# Replacements in a nanobody directed at CutB

A site built largely from loops poses a mixed chemical problem: its nonpolar rings favor burial, while its backbone groups and charged side chains need partners in exchange for lost water. Here such a site lies on CutB, the medium chain of glyceraldehyde dehydrogenase from Sulfolobus acidocaldarius.

Target sequence: MYPPEFSYVRAESLQEALKFLEGNDNTRPLAGGQSLIPMLKLRVLSPDYILDINRLNELNYVKTSLNGVSIGALTRYHDILSNDIVKSKVPLMHHATRTIGDMQVRNMGTIGGAISNADPASDMPVVLTALNATIILSSASGSRSVKALDFFKGPFTTDTNKGELVTQIEVPVLDGYKTVYKKVVRRAGDYALASVALAIKLKGNEIEDIKLAYGGVHDKPFRAMEVEKNVIGKKLNDDLVKDIASKVSSQINPPSDHRGSSWYRREVVKVLTMKAFKEVA

Starting nanobody: QVQLVESGGGVVQPGRSLRLSCAASGFTFSDYYMGWYRQAPGKQRELVAWIYGSSGSTYYADSVKGRFTISRDNSKNTMYLQMNSLKPEDTAVYYCARGDWSLPDYFDYWGQGTQVTVSS

In silico complex, binder last:
């Protein structure tokens, strides 16, 4: 098998990058070096151009906003992990970022690259789905917003149209919520067999609001919305948690692969769910 | 032993239809997503479509969207590709593949391929 043929182009500004995408079909943006290169090996993506956007420093930021926290798409995981705004205002994201690979992976990976790649085993798509974050897509003709629940369409598949780049992520601040992110890996540093993101607001022991999302066990990040709706107003206890774990396990579509069987992943989800609720109780 | 056997290829005129089949054995078919790839002469292999086992979610390459339909019958361990409105550009060897998300290559087993030729 011959390696794919493509042209490498580097953009020096956002305007330049967007104009290139408008004028050149079959272009794949490079954000963080690791996420794109392995995919070209399989010809899953057969671009004529690789557009390197890593120099777009205007997309590297974390700022408070009127409705939450705005994060530029080229912000590195290392910078997210060490950022005081994320740590204090979006602890779910901070916790998830801590579980990502070794330091070298965190230094090179970006939030925009991770969610644009949409790997089923990736951590950040699960967090954004739990928070129903807003993803900003920019093109030469303007920008649009997409909620995380609508952005992830399947394995390696997003709501990104021709000529668009993810440029910003806006995450809500969940005052009064307890949050946890957990995953099971075959080896330390591996992608998850299964993961869970939980944000819960309790009044006493009564569930006032809950956000519950799972990764690695569905064709896209799975938001357990039916379960969430049905438990509002109920008292949090061990029996309810067992019921939640059972219901989620029955609603997911985990694959089998060399890391684990579909059956094993269903059992892992039950255990992860119980552990996540135990940590926030 | 994992086996993937494609069938249904042939020679057809532009605008006609073909239906490819992939018979699978040696594994729990319904647990795996499955895909079709194709390789034209002198070209690199490209993804055509995939289908997720339990949810029925599908993906199509832009070049075939609206013309091709991927499906599966888990009771028969068989995946299908209905190819309508065929064009000369669709001429290729079509491969059935079993998906594995955890591999860098995303697929771990391939069939032998079936030739599809669209010519006048």
């Amino acid at each position: 098998m011959y390696p794919p043929e493509f042209s490498y182009v580097r953009a020096e500004s956002l305007q330049e990058a967007l104009k290139f995408l408008e004028g050149n079909d079959n272009t794949r943006p490079l954000a963080g070096g690791q996420s794109l290169i392995p995919m070209l090996k399989l010809r899953v993506l057969s671009p004529d151009y690789i557009l390197d956007i890593n120099r777009l420093n205007e997309l590297n930021y974390v700022k408070t906003s009127l409705n939450g926290v705005s994060i530029g798409a080229l912000t590195r995981y290392h910078d997210i992990l060490s950022n005081d705004i994320v740590k204090s205002k979006v602890p779910l994201m901070h916790h998830a970022t801590r579980t990502i690979g070794d330091m070298q992976v965190r230094n090179m990976g970006t939030i925009g690259g991770a969610i644009s790649n949409a790997d089923p085993a990736s951590d950040m798509p699960v967090v954004l789905t739990a928070l129903n974050a807003t993803i900003i897509l920019s093109s030469a003709s303007g920008s649009r917003s997409v909620k995380a629940l609508d952005f992830f369409k399947g394995p390696f598949t997003t709501d990104t149209n021709k000529g668009e780049l993810v440029t910003q992520i806006e995450v809500p601040v969940l005052d009064g919520y307890k949050t946890v992110y957990k995953k099971v890996v075959r080896r330390a540093g591996d992608y998850a067999l299964a993961s869970v993101a939980l944000a819960i607001k309790l009044k006493g022991n009564e569930i006032e609001d809950i956000k519950l999302a799972y990764g690695g066990v569905h064709d896209k990040p799975f938001r357990a919305m039916e379960v969430e709706k049905n438990v509002i107003g109920k008292k949090l206890n061990d029996d309810l948690v067992k019921d939640i774990a059972s219901k989620v396990s029955s609603q997911i579509n985990p694959p089998s692969d060399h890391r684990g069987s579909s059956w094993y992943r269903r059992e892992v989800v039950k255990v992860l769910t119980m552990k996540a609720f135990k940590e926030v109780a | 032993q994992v086996q993937l056997v494609e069938s249904g290829g042939g020679v057809v005129q532009p605008g006609r239809s073909l239906r490819l089949s992939c018979a699978a054995s040696g594994f729990t078919f319904s647990d795996y997503y499955m895909g079709w790839y194709r390789q034209a002469p002198g070209k690199q292999r490209e993804l055509v479509a995939w289908i997720y086992g339990s949810s029925g979610s599908t993906y199509y390459a832009d070049s075939v969207k609206g013309r091709f339909t991927i499906s599966r019958d888990n009771s028969k361990n068989t995946m299908y590709l209905q190819m309508n409105s065929l064009k000369p550009e669709d001429t290729a060897v079509y491969y059935c593949a079993r998906g594995d998300w955890s591999l860098p290559d995303y697929f771990d087993y391939w069939g032998q391929g079936t030739q599809v030729t669209v010519s006048s």

All structures and outcomes are computed predictions, so experiments might show otherwise. Numbering is sequential along each chain, without an antibody scheme. Each variant alters the nanobody and is compared with the reference, the best design so far.

## Proline in place of Gly53, aspartate of Ser54, glycine of Ser55

Together, these replacements in the CDR2 binding loop are predicted to be severely damaging. Ser55 originally hydrogen-bonds to target Asp219 and Ser54 grazes target Asn253. The variant cannot be placed reliably, so the cause remains unresolved and the starting design stays the reference.

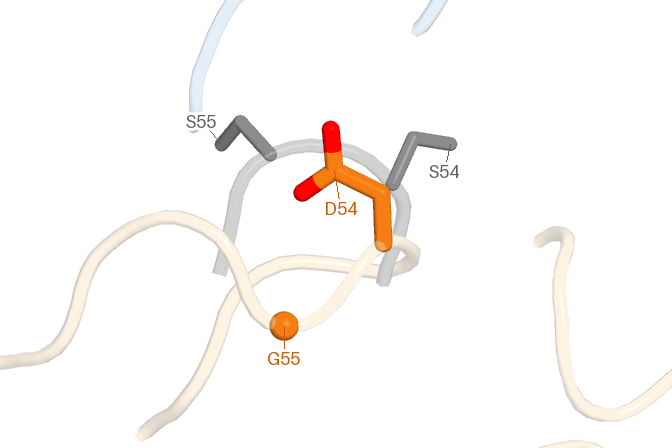
Aspartate in place of Ser54 and glycine in place of Ser55, with the old binder overlaid on the new pose (old side chains gray, new orange, target residues blue, though none is near enough here). Here and below, any dashes link polar atoms that lie close in one sampled model; some don't hold up in repeat predictions, and the text doesn't count them.

## Proline in place of Gly53, tryptophan of Tyr106

Predicted binding is improved, and this variant becomes the reference. Pro53 rests against target Pro255, where glycine has no lasting contact. In CDR3, Trp106 keeps tyrosine's contact with target Phe156 and exchanges target Leu42 for Lys41 and Val44. The nanobody's Tyr52 also gains a hydrogen bond to the backbone of target His218, and its Pro104 meets target Leu40. Greater nonpolar burial may help, but neither replacement is isolated.

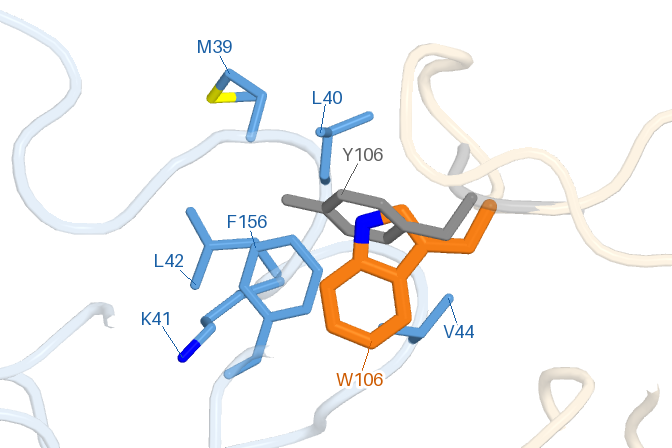
Tryptophan in place of Tyr106, near target Lys41, Leu42, Val44 and Phe156.

## Glycine in place of Pro53 and Ser55, tyrosine of Trp106

This combination is predicted to be tolerated, and the reference stands. The contact with target Pro255 disappears, while Tyr106 settles against target Pro38 and Leu42. A new contact between the nanobody's Tyr59 and target Val44 may partly compensate.

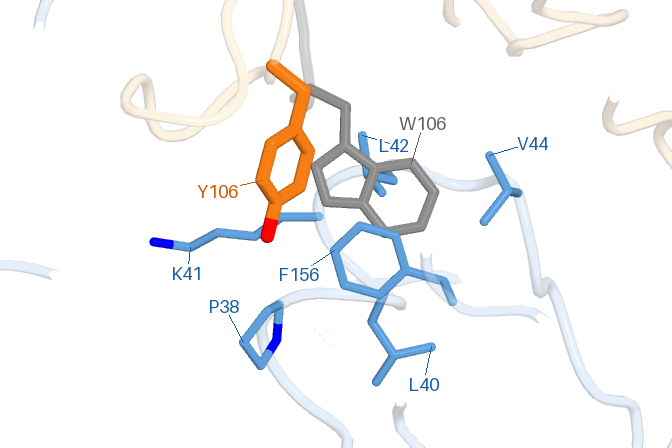
Tyrosine in place of Trp106, near target Pro38, Lys41, Leu42, Val44 and Phe156.

## Glycine in place of Pro53, asparagine of Ser54, tyrosine of Trp106

Predicted binding is reduced, so the variant is set aside. Asn54, like serine, only brushes target Asn253. Position 53 loses target Pro255, and position 106 trades target Lys41 and Val44 for Leu42. The preceding variant tolerates similar losses, so these alone do not explain the decline.

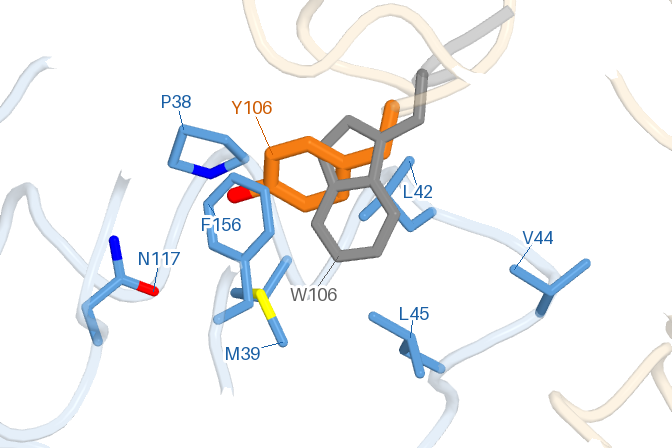
Tyrosine in place of Trp106, near target Leu42, Val44, Leu45 and Phe156.

## Tyrosine in place of Trp50, glycine of Ser55, phenylalanine of Trp101

These replacements leave predicted binding essentially unchanged and are not kept. Tyr50 adds a hydrogen bond to the backbone of target Pro155, and Phe101 retains target Pro155 and Phe156 but loses Pro120. The nanobody's Tyr52 gives up its bond to target His218, so gains and losses may cancel.

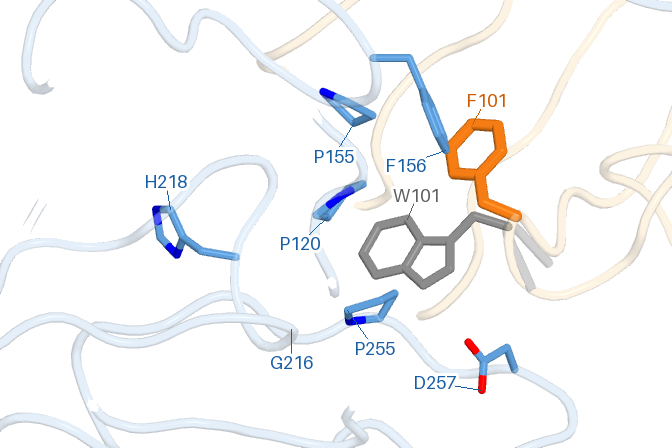
Phenylalanine in place of Trp101, near target Pro120, Pro155 and Phe156.

## Glycine in place of Ser55, phenylalanine of Trp101 and Leu103

The set is predicted to be tolerated, without displacing the reference. Phe101 touches the same residues as tryptophan, Phe103 lies against target His258 as leucine does, and position 55 remains unengaged.

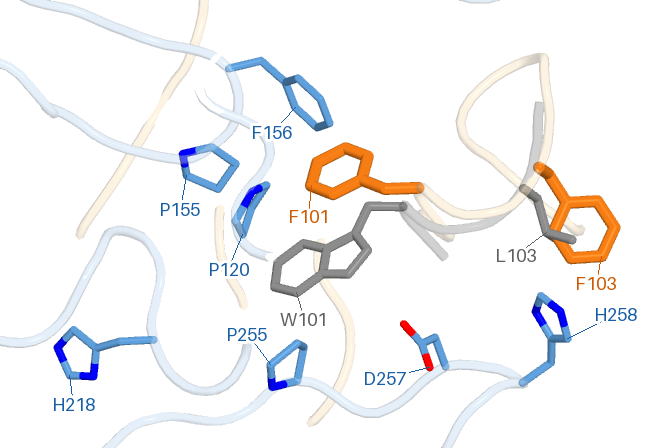
Phenylalanine in place of Trp101 and Leu103, near target Pro120, Pro155, Phe156 and His258.

## Lysine in place of Ser54, phenylalanine of Trp101

This pair is predicted to be slightly advantageous and is carried forward. The longer Lys54 makes fuller contact with target Asn253, although it brings positive charge near target Arg266. Phe101 leaves target Pro120 but still covers Pro155 and Phe156, suggesting that a single ring suffices. The small gain cannot be assigned to either replacement.

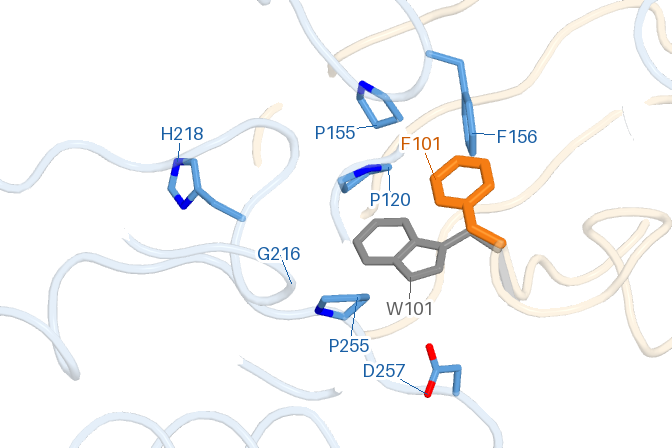
Phenylalanine in place of Trp101, beside target Pro120, Pro155, Phe156 and His218.

## Glutamate in place of Asp31, arginine of Lys54

Predicted binding is about the same, and neither replacement is retained. In CDR1, Glu31 preserves aspartate's hydrogen bonds to target Ser256, including a pairing of backbones that needs no particular side chain. Arg54 lies against target Asn253 much as lysine does.

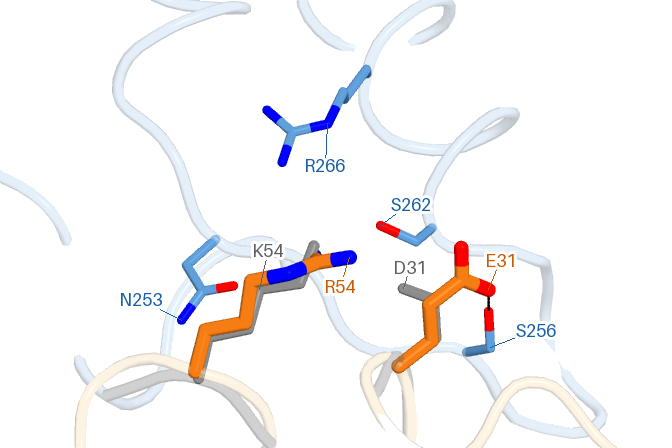
Glutamate in place of Asp31 and arginine in place of Lys54, near target Asn253, Ser256, Ser262 and Arg266.

## Threonine in place of Ser102

The extra methyl group is predicted to be tolerated, and the reference keeps serine. Threonine stays against target Arg259 but lacks serine's hydrogen bond to target His258, which the nanobody's Asp108 now touches. That bond appears dispensable.

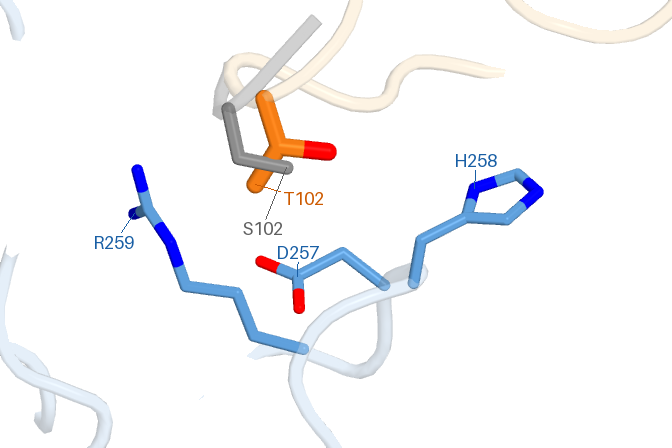
Threonine in place of Ser102, near target Asp257, His258 and Arg259.

## Arginine in place of Lys54

On its own, this replacement is predicted to be advantageous and gives a new reference. Where lysine simply leans on target Asn253, arginine hydrogen-bonds to target Asn253, Ser262 and the backbone of Pro254. Its guanidinium group offers a broad array of donors, whose bonds plausibly outweigh the continuing repulsion from target Arg266. These bonds are absent from the earlier variant with Glu31, so the benefit seems to depend on context.

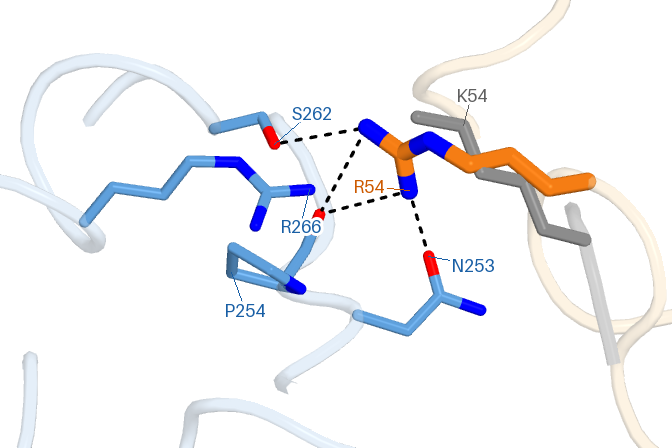
Arginine in place of Lys54, near target Asn253, Pro254, Ser262 and Arg266.

## Serine in place of Trp50, threonine of Tyr59

With both rings removed, predicted binding is effectively unchanged, and the reference remains. Ser50 loses tryptophan's contact with target Pro155, while position 59 stays marginal. New framework contacts with target Val44 and Glu5 may offset the loss.

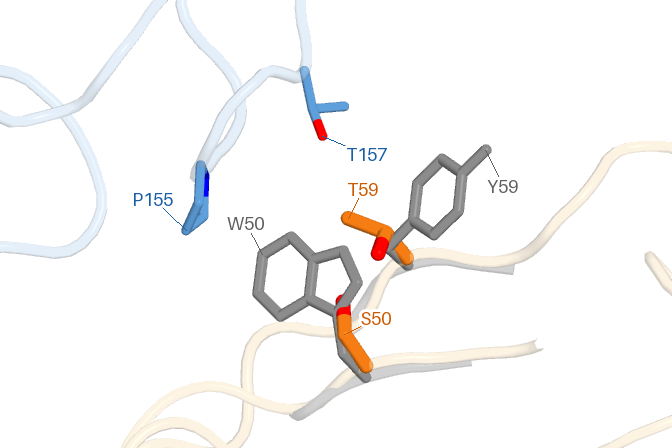
Serine in place of Trp50 and threonine in place of Tyr59, near target Pro155 and Thr157.

## Phenylalanine in place of Tyr33

Removing the hydroxyl is predicted to be tolerated but is not adopted. Neither ring engages the target consistently, which probably accounts for the indifference.

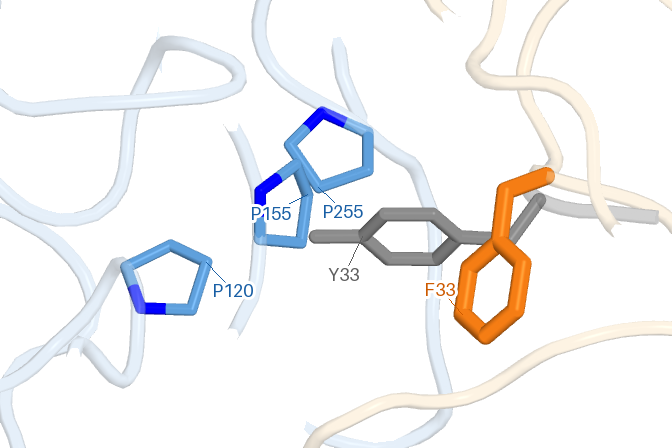
Phenylalanine in place of Tyr33, with target Pro120, Pro155 and Pro255.

## Lysine in place of Arg54 and Leu103, glycine of Ser55

Predicted binding is slightly reduced, and the reference holds. Lys54 forfeits arginine's hydrogen bonds yet remains near the like charge of target Arg266, a plausible cause that this variant does not isolate. Closer contact between Lys103 and target His258, together with new framework contacts, may soften the loss.

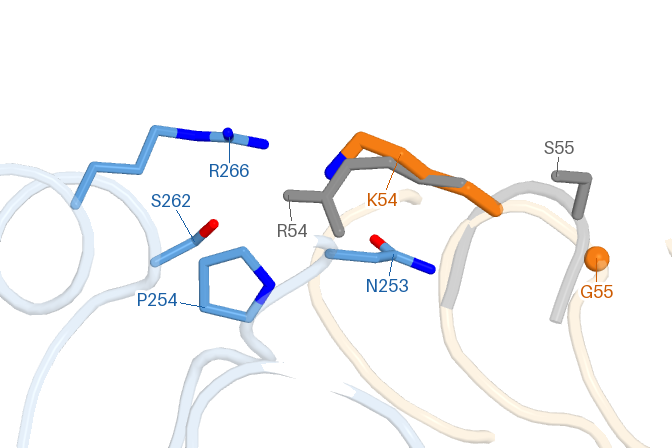
Lysine in place of Arg54 and glycine in place of Ser55, near target Asn253, Pro254, Ser262 and Arg266.

## Glutamate in place of Asp31, glycine of Ser55

Predicted binding is again about level, leaving the reference in place. Glu31 reproduces aspartate's contacts with target Ser256 and Ser262, and position 55 has no stable partner in either form.

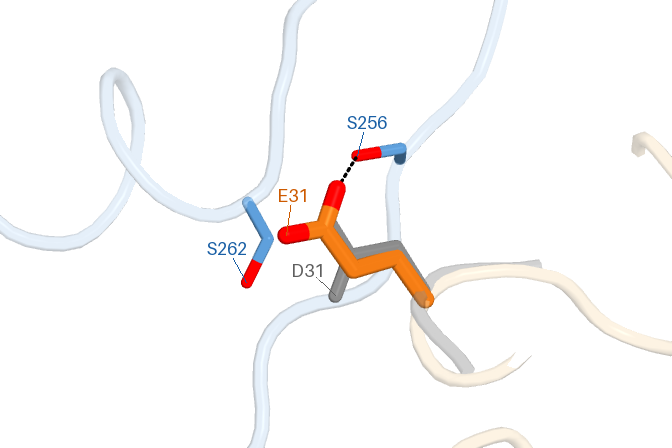
Glutamate in place of Asp31, near target Ser256 and Ser262.

## The resulting interface

The best design carries proline in place of Gly53, arginine of Ser54, phenylalanine of Trp101 and tryptophan of Tyr106. Its predicted binding is greatly improved over the start, although the interface is modelled with only moderate confidence.

Final nanobody: QVQLVESGGGVVQPGRSLRLSCAASGFTFSDYYMGWYRQAPGKQRELVAWIYPRSGSTYYADSVKGRFTISRDNSKNTMYLQMNSLKPEDTAVYYCARGDFSLPDWFDYWGQGTQVTVSS

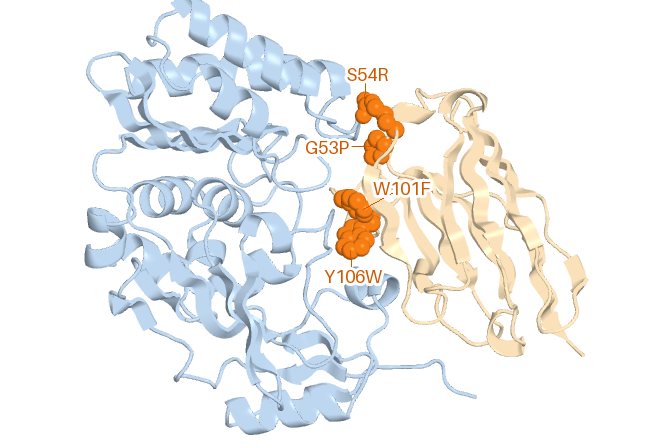
The final complex, with the target pale blue, the nanobody pale orange and the replaced side chains as orange spheres.

The predictions favor aromatic side chains on the nonpolar surface: Phe101 against target Pro155 and Phe156, and Trp106 against target Val44, Leu45 and Phe156. Pro53 covers target Pro255, though its benefit is seen only jointly with Trp106, and one variant does as well without either.

On the polar loops, they favor hydrogen-bonding groups, most clearly arginine over lysine at 54 when Asp31 is present. An acidic residue at 31 pairs with target Ser256, Tyr52 bonds to the target backbone, Ser57 and Asp100 bond to target Asp219 and His258 respectively, and Asp105 forms a salt bridge with target Arg43. Of these supporting positions, only 31 is varied.

Nanobody positions 33, 50, 55, 59, 102 and 103 allow some latitude. The predictions disfavor combining Pro53, Asp54 and Gly55, or Gly53, Asn54 and Tyr106, and they caution against surrendering the hydrogen bonds at 54 while keeping its charge beside target Arg266.